# A helical minibinder against a Sulfitobacter integrase domain protein

The starting design was a 90-residue helical minibinder directed at an integrase DNA-binding domain-containing protein from Sulfitobacter.

Target sequence: MFSIFHKLTEADAQRAAVGRHAAGRGLSLCRDESGAAEWTLDFEMNGERRELRLGAYPEMSVKVARAEAAKWRRLVRSGFDPTIQQEKIRADAARNLHQFYC

Starting design: SSEFEKKMNKLLAKLKKNANTEEGKQMLQKAKDFFSIVMDDVELIMDNAKESGSGSLEEVEKYLDKMAQKRFKHFKKENKPVIDKVLAAQ

This is the structural model for those sequences.
């Protein structure tokens, strides 16, 4: 049997208490005290551990979160640092918003 | 653990023990990347099988292990010269 016994089910995600819940292979569901939850993906790049925020639960289901994690793992394997991409996207958005209101 | 995971982890352990050269480190990383690719595929197929709801998930897992082992055999064949060289270095 594959080590899939560590997989978080949709039912587990719905019932997840406040805290961090492992979904396997660096994917976690993090529920806060307000009841809001989000997905994070831990990965290693250049010998350092990094963390990427994937999106909110339940808008992003368990299956979708696993698919998103697989896409980012593929980019990391090709040498792309996803955290740099998020910072660039945020910076571009802030610059574009500034242009609209100035 | 699946037979694929047992065999893959054995290879990774051997490569890690011999990862003192640049070639050894690169071969270790290539093997880690291969492992990650196969496990991503396994998870996706299992998630799809759970959603469709018919048939035995245990049978799907056995089929995936067989396919993963086939892909591993091909991976070893394609990288055999480098693997043998790295594992021979002590």
């Amino acid at each position: 049997m594959f080590s899939i016994f560590h997989k978080l089910t949709e039912a587990d995600a719905q019932r997840a208490a406040v805290g961090r819940h492992a979904a396997g292979r660096g994917l976690s569901l993090c529920r806060d005290e307000s009841g809001a939850a989000e997905w994070t993906l831990d990965f290693e790049m250049n010998g350092e551990r990094r963390e990427l925020r994937l999106g909110a639960y339940p808008e992003m289901s368990v299956k979708v979160a696993r698919a998103e994690a697989a896409k980012w793992r593929r980019l990391v394997r090709s040498g792309f640092d996803p955290t740099i991409q998020q910072e660039k996207i945020r910076a571009d958005a802030a610059r574009n918003l500034h242009q609209f209101y100035c | 653990s699946s037979e694929f995971e047992k065999k893959m982890n054995k290879l990774l352990a051997k490569l890690k023990k011999n990862a003192n050269t640049e070639e050894g480190k690169q071969m270790l990383q290539k093997a880690k990347d291969f492992f990650s690719i196969v496990m991503d595929d396994v998870e996706l197929i299992m998630d799809n099988a759970k959603e469709s709801g018919s048939g035995s998930l245990e049978e799907v897992e056995k089929y995936l292990d067989k396919m993963a082992q086939k892909r591993f055999k091909h991976f070893k064949k394609e990288n055999k010269p480098v693997i043998d060289k790295v594992l021979a270095a002590q």

The binder laid its second helix across a basic face of the target. Its Asp40 formed salt bridges with target Arg25, Arg73 and Arg77, while Glu43 paired with Arg25, Asp47 with Arg66 and Glu51 with Lys63. Binder Ser36 hydrogen-bonded to Arg25 and Arg77. Nearby, the target's N-terminal Phe2 was surrounded by binder residues Ser2, Glu5, Met39, Val42, Leu64 and Asp65.

All structures and binding effects described here were computed, not measured in a laboratory. Each mutant was built on and compared with the incumbent, the best design up to that point. Replacements always refer to the binder.

## I37M+D47M

Predicted binding was improved by I37M+D47M, which became the incumbent. In helix 2, Met37 packed against target Arg77 as isoleucine had. Met47 gave up the aspartate's salt bridge to target Arg66 and lay against both Arg66 and Lys63. Binder Ser36 lost its packing on Arg77, and Asn48 its hydrogen bond to Lys63. Methionine may suit the hydrocarbon stems of these basic residues, although neither replacement was tested alone.

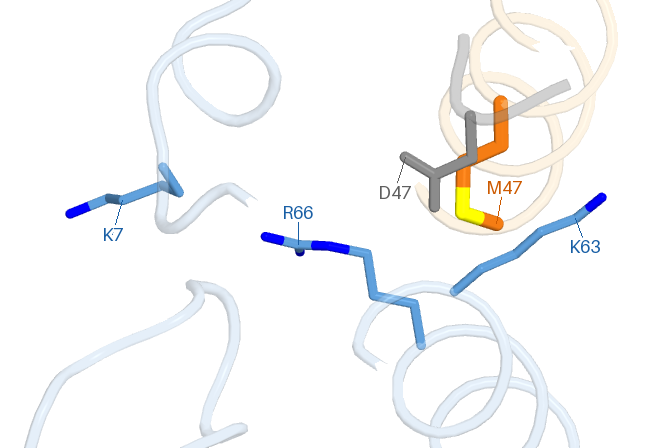
D47M beside target Lys7, Lys63 and Arg66, with the old side chain gray, the new one orange and target residues blue. These views use one predicted model apiece and draw its polar contacts as dashes; the description keeps to bonds found in a majority of the models.

## L64K+D65Y

L64K+D65Y scored far below the incumbent and gave no reliable bound structure. In helix 3, Leu64 had grazed target Phe2 and Asp65 had packed against it. A positive charge and a bulky ring may have been hard to accommodate beside this hydrophobic residue.

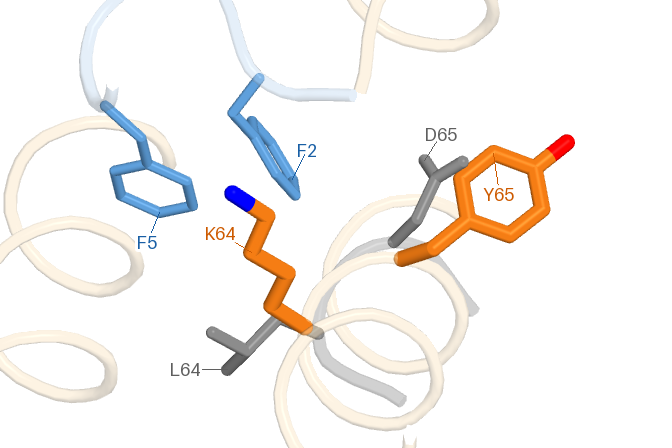
L64K+D65Y laid onto the earlier design's pose, near target Phe2 and Phe5.

## K62A+D65E

K62A+D65E was expected to enhance affinity and was carried forward. The contacts did not explain the gain. Position 62 had no persistent target contact in either form, Glu65 only brushed target Phe2, and binder Ser1 lost its backbone hydrogen bond to target Met1. Alanine and glutamate both favor helices, so helix 3 may have been stabilized.

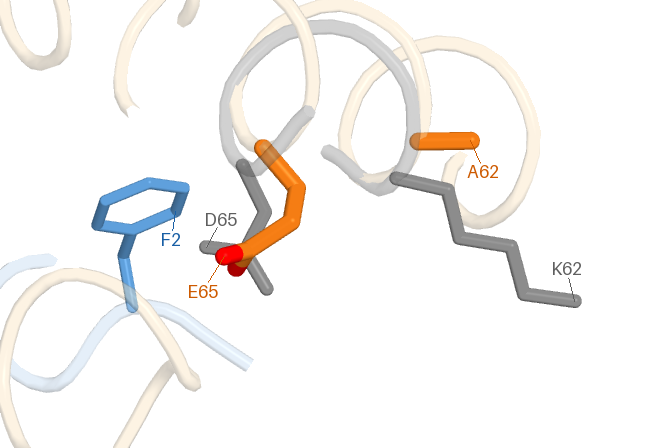
K62A+D65E, shown with target Phe2.

## E5R+M46E

E5R+M46E was predicted to weaken binding greatly. Glu5, in helix 1, had packed on target Phe2 and hydrogen-bonded to Ser3, including its backbone. Arginine touched Phe2 and Ile4 but lost those bonds. In helix 2, Met46 had rested on target Phe5, whereas glutamate made no lasting contact. Either the lost polar anchor or the lost hydrophobic cover could have been responsible.

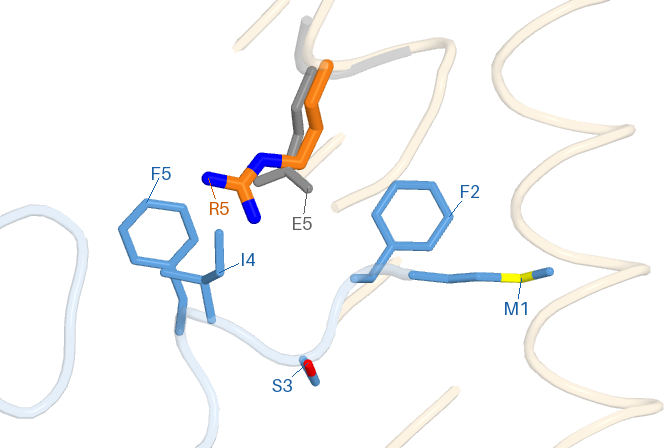
E5R beside the target segment from Met1 to Phe5.

## E43D+E51W

E43D+E51W ranked far worse, and its placement on the target became uncertain. Binder Glu43 had formed salt bridges with target Arg25 and Arg66 while packing on Ile4 and Arg66. Aspartate kept the charge but may have lacked the reach. Tryptophan, meanwhile, could not reproduce the salt bridge from Glu51 to target Lys63.

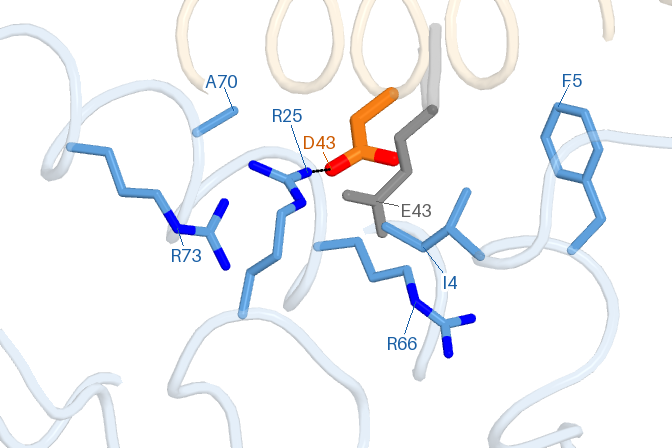
E43D among target Ile4, Phe5, Arg25, Arg66, Ala70 and Arg73.

## E43A+L57Q

Predicted binding was sharply reduced by E43A+L57Q, with no dependable model of the complex. Alanine removed the carboxylate that had linked target Arg25 and Arg66. Leu57, in helix 3, had made no regular target contact, so position 43 was the likelier cause, though glutamine might also have disturbed the binder's fold.

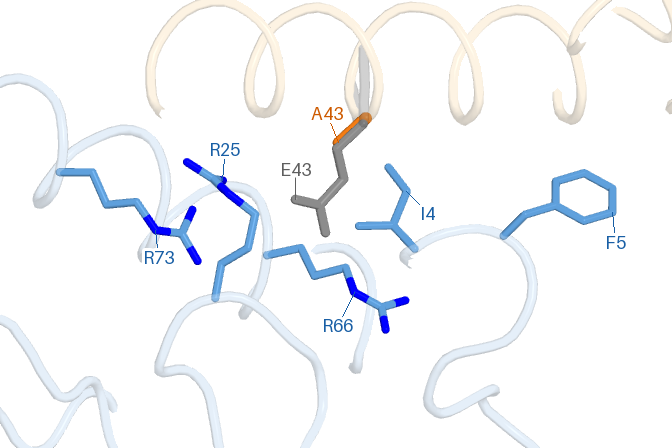
E43A with target Ile4, Phe5, Arg25, Arg66 and Arg73.

## S36E+E65W

S36E+E65W scored far below the incumbent and could not be placed with confidence. Binder Ser36 had hydrogen-bonded to target Arg25 and Arg77. Glutamate offered a complementary charge, but may have been too large for the site. Tryptophan also added considerable bulk where Glu65 had just reached target Phe2.

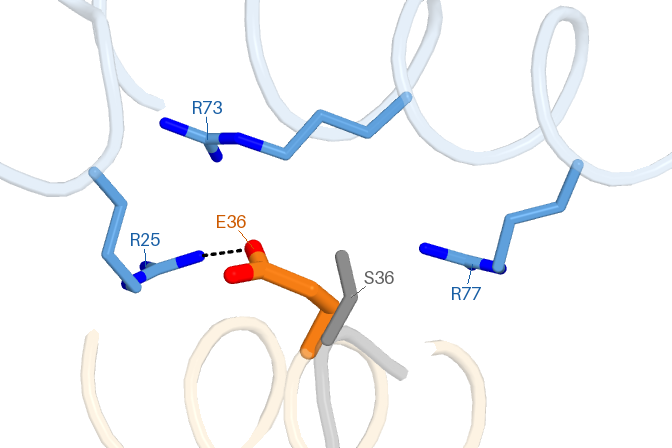
S36E beside target Arg25, Arg73 and Arg77.

## S2L+K50S

S2L+K50S was expected to reduce affinity substantially. Ser2, in the binder's opening loop, had made a backbone hydrogen bond to target Met1 and packed on Phe2. Leucine met Ile4 instead, and binder Glu5 lost its contacts with Phe2 and Ser3. Ser50 also gave up the lysine's faint contact with target Phe5. The pattern suggested that the two N-termini had slipped out of register.

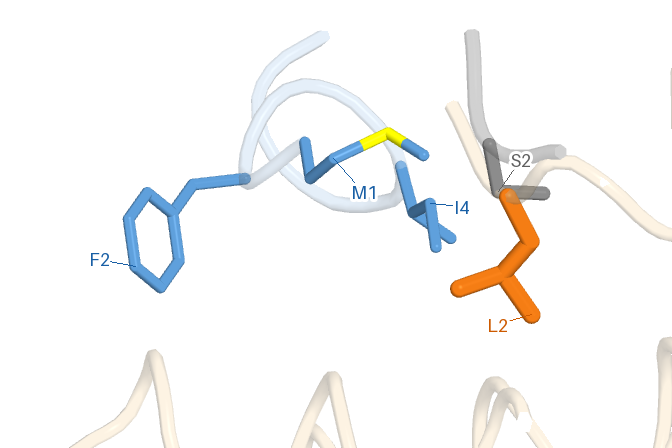
S2L near target Met1, Phe2 and Ile4.

## D40V+E65R

D40V+E65R ranked far worse and yielded no trustworthy binding mode. Binder Asp40 had sat against target Ala70, pairing with Arg25, Arg73 and Arg77. Valine would leave that cluster without its shared counter-charge. Arg65 reversed a charge near target Phe2 and made the binder still less complementary to a basic surface.

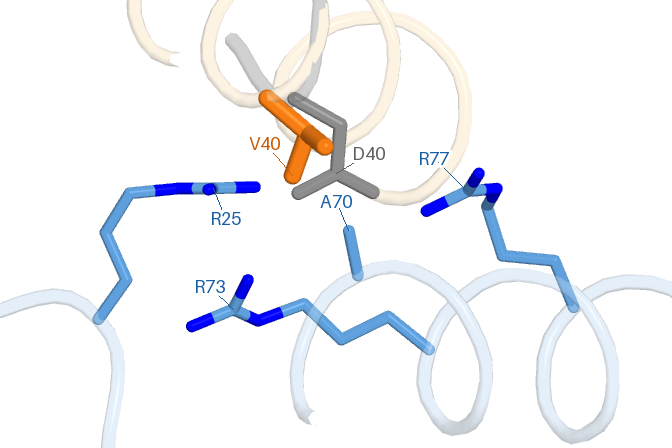
D40V laid onto the earlier design's pose, among target Arg25, Ala70, Arg73 and Arg77.

## M37Y+M39R

A large loss of binding was predicted for M37Y+M39R, whose pose was unresolved. Binder Met37 had only skimmed target Arg77, but Met39 had packed on Phe2 and Arg25. Arginine at 39 would bring like charges together, a plausible penalty, although a contribution from the tyrosine could not be excluded.

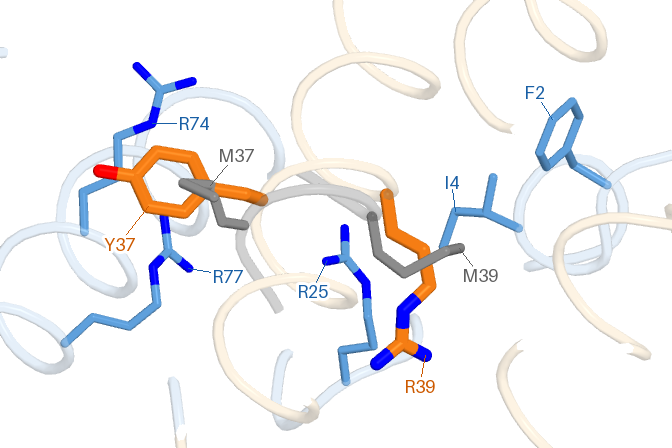
M37Y+M39R with target Phe2, Ile4, Arg25, Arg74 and Arg77.

## D33N+Y63A

D33N+Y63A scored above the incumbent and replaced it. Asn33, in helix 2, packed on target Arg77 just as aspartate had; no salt bridge had been there to lose. Binder position 63, in helix 3, made no sustained target contact as tyrosine or alanine. The contacts therefore left the improvement unexplained.

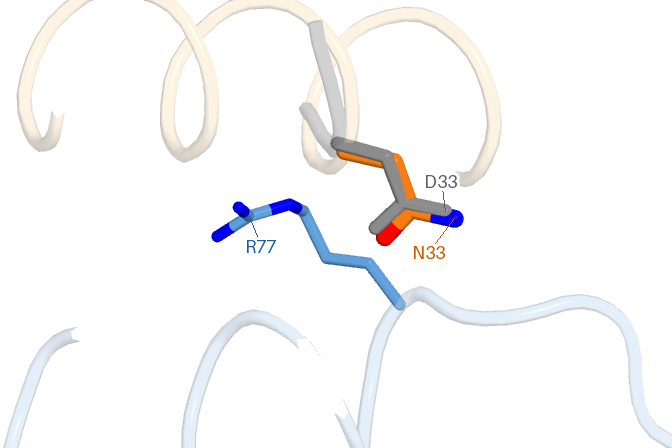
D33N beside target Arg77.

## N33E+E43I

N33E+E43I was predicted to weaken binding severely. Glu33 lost contact with target Arg77. Ile43 packed on target Ile4, Phe5, Arg66 and Ala70 but forfeited the salt bridges to Arg25 and Arg66. Binder Leu44 gained packing on Ala67, Ala70 and Lys71, while Met47 left Arg66, and the salt bridges from binder Lys32 to target Glu44 and from Glu51 to Lys63 disappeared. Added nonpolar contact apparently did not repay the lost charge pairing.

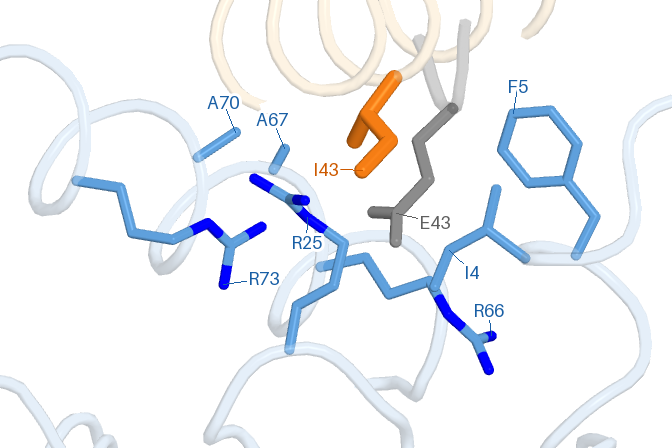
E43I among target Ile4, Phe5, Arg25, Arg66, Ala67, Ala70 and Arg73.

## K6R+Q90N

Predicted binding was essentially unchanged by K6R+Q90N, and the incumbent stayed. Both replacements were conservative, one in helix 1 and the other at the C-terminus, and neither position engaged the target steadily before or after.

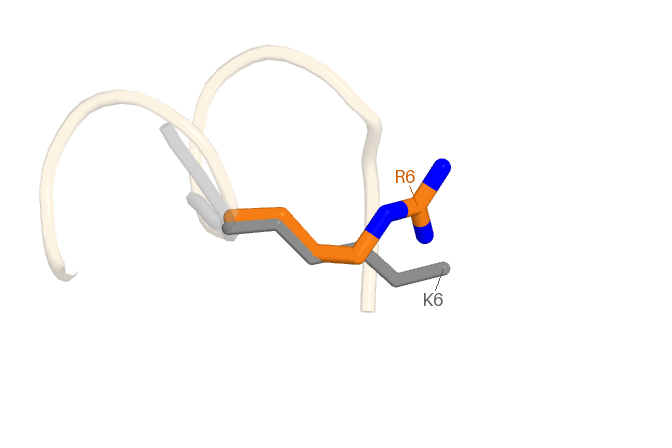
K6R, with no target residue close enough to be drawn.

## S36W+M46W

S36W+M46W ranked far below the incumbent. Trp36 packed on target Arg25 and Arg73, but the serine's hydrogen bonds to Arg25 and Arg77 were gone. Trp46 kept contact with target Phe5. Binder Phe4, Leu44 and Asn48 gained contacts with Phe2, Ala67 and Lys63, respectively, while Lys32 lost its salt bridge to target Glu44 and Glu61 its bond to the Phe2 backbone. The large rings seemed to have shifted the interface.

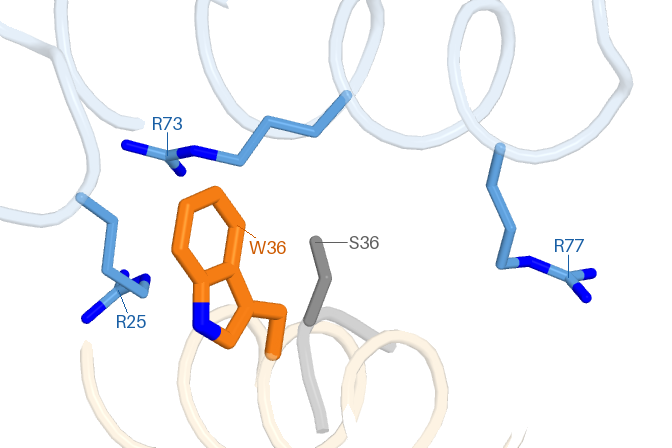
S36W beside target Arg25, Arg73 and Arg77.

## E51D+Q90N

E51D+Q90N scored about level with the incumbent and was not adopted. Asp51 retained the salt bridge to target Lys63 but not the packing, Asn90 made no stable contact, and binder Asn33 gained a hydrogen bond to the backbone of target Arg77. At this end of helix 2, a shorter acid appeared sufficient.

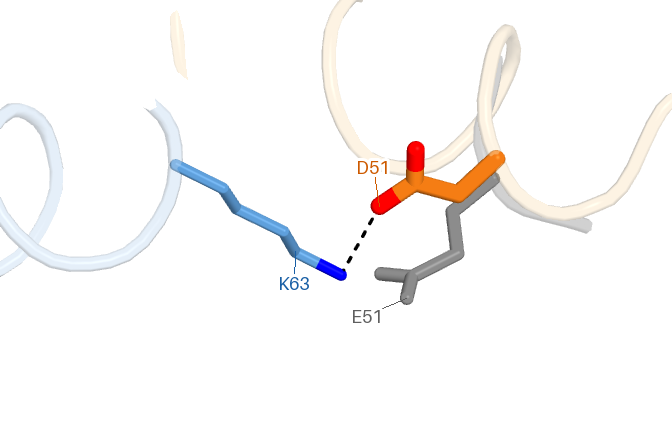
E51D beside target Lys63.

## K10A+G55I

K10A+G55I was expected to reduce affinity. Neither position held a target contact before or after, so the interface offered no explanation. Gly55 lay in the loop between helices 2 and 3, where a branched isoleucine might have restricted the turn.

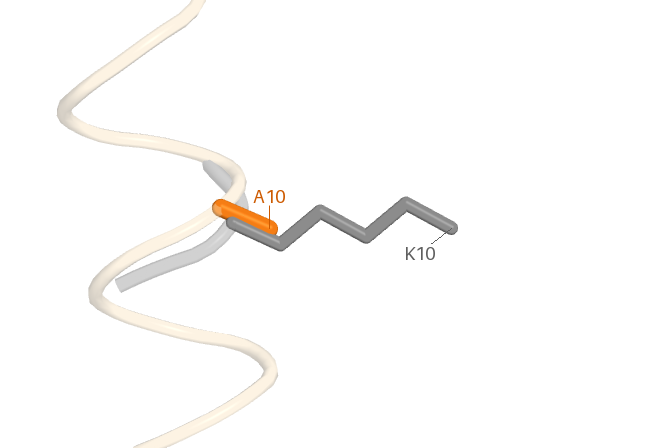
K10A, with no target residue near enough to be shown.

## V42Y+E43L

Predicted binding fell steeply with V42Y+E43L, and no convincing pose emerged. Binder Val42 had fitted against target Phe2 and Phe5, where tyrosine may have been too large. Leucine removed the charge that paired with target Arg25 and Arg66. As with aspartate, alanine and isoleucine, the result suggested that position 43 needed both length and charge.

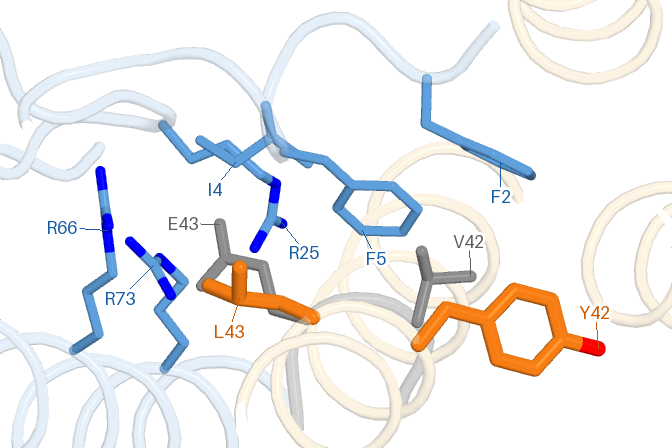
V42Y+E43L with target Phe2, Ile4, Phe5, Arg25, Arg66 and Arg73.

## K32N+E61K

K32N+E61K ranked worse than the incumbent. Asn32 lost the lysine's salt bridge to target Glu44. In helix 3, Lys61 still packed on target Met1 and Phe5 but lacked the glutamate's hydrogen bond to the Phe2 backbone. Either missing polar link could have accounted for the decline.

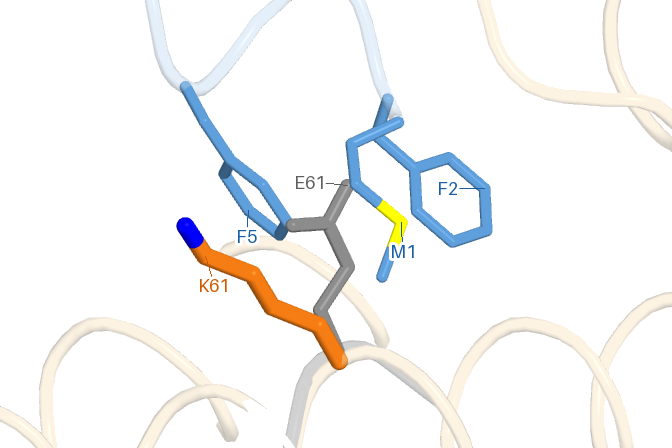
E61K beside target Met1, Phe2 and Phe5.

## M39E+D40V

M39E+D40V was predicted to weaken binding drastically, leaving no credible bound arrangement. Glutamate put a charge where binder Met39 had packed on target Phe2 and Arg25, and valine removed the salt bridges to Arg25, Arg73 and Arg77. An acid one position along evidently did not compensate for losing Asp40.

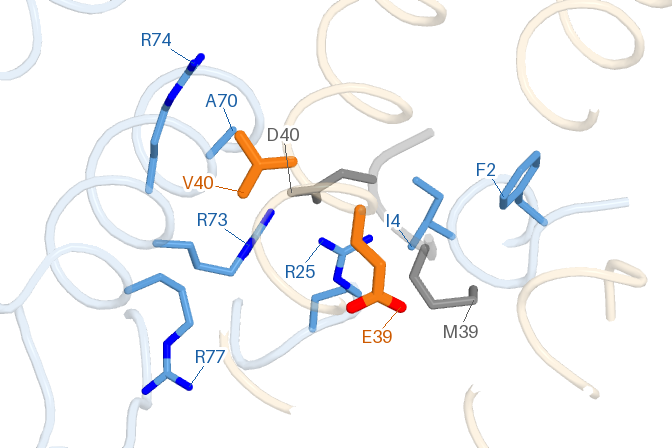
M39E+D40V with target Phe2, Ile4, Arg25, Ala70, Arg73, Arg74 and Arg77.

## The resulting design

The best design combined I37M+D47M, K62A+D65E and D33N+Y63A. It ranked far better than the starting design, and its interface was predicted with confidence.

Final sequence: SSEFEKKMNKLLAKLKKNANTEEGKQMLQKAKNFFSMVMDDVELIMMNAKESGSGSLEEVEAALEKMAQKRFKHFKKENKPVIDKVLAAQ

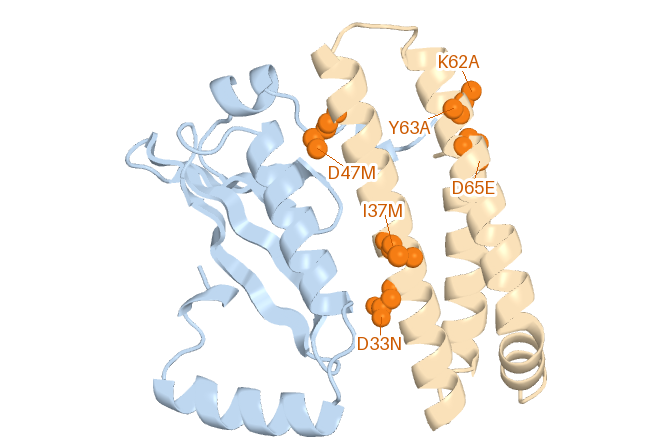
The final complex, with the target pale blue, the binder pale orange and side chains that differ from the start as orange spheres.

## What this target wants from a binder

Because replacements came in pairs, preferences at single positions remained inferences. The predictions favored an acidic center on helix 2: Asp40 facing target Arg25, Arg73 and Arg77, and the longer Glu43 reaching Arg25 and Arg66. They also favored a small hydrogen-bonding Ser36, an acid of either length at 51 for target Lys63, and Lys32 opposite target Glu44. Methionines at 37 and 47 and asparagine at 33 suited packing against the target's basic side chains.

Around target Phe2 and Phe5, the predictions favored moderately sized hydrophobic residues at binder positions 39, 42, 46 and 64. Ser2, Glu5 and Glu61 supplied hydrogen bonds to the target's N-terminal segment, and glutamate at 65 with alanines at 62 and 63 accompanied better rankings.

The predictions disfavored shortening or neutralizing Glu43, removing Asp40, enlarging Ser36, and placing charges or bulky rings in the patch around the phenylalanines. Extra packing did not improve predicted binding when it came at the expense of the central salt bridges and hydrogen bonds.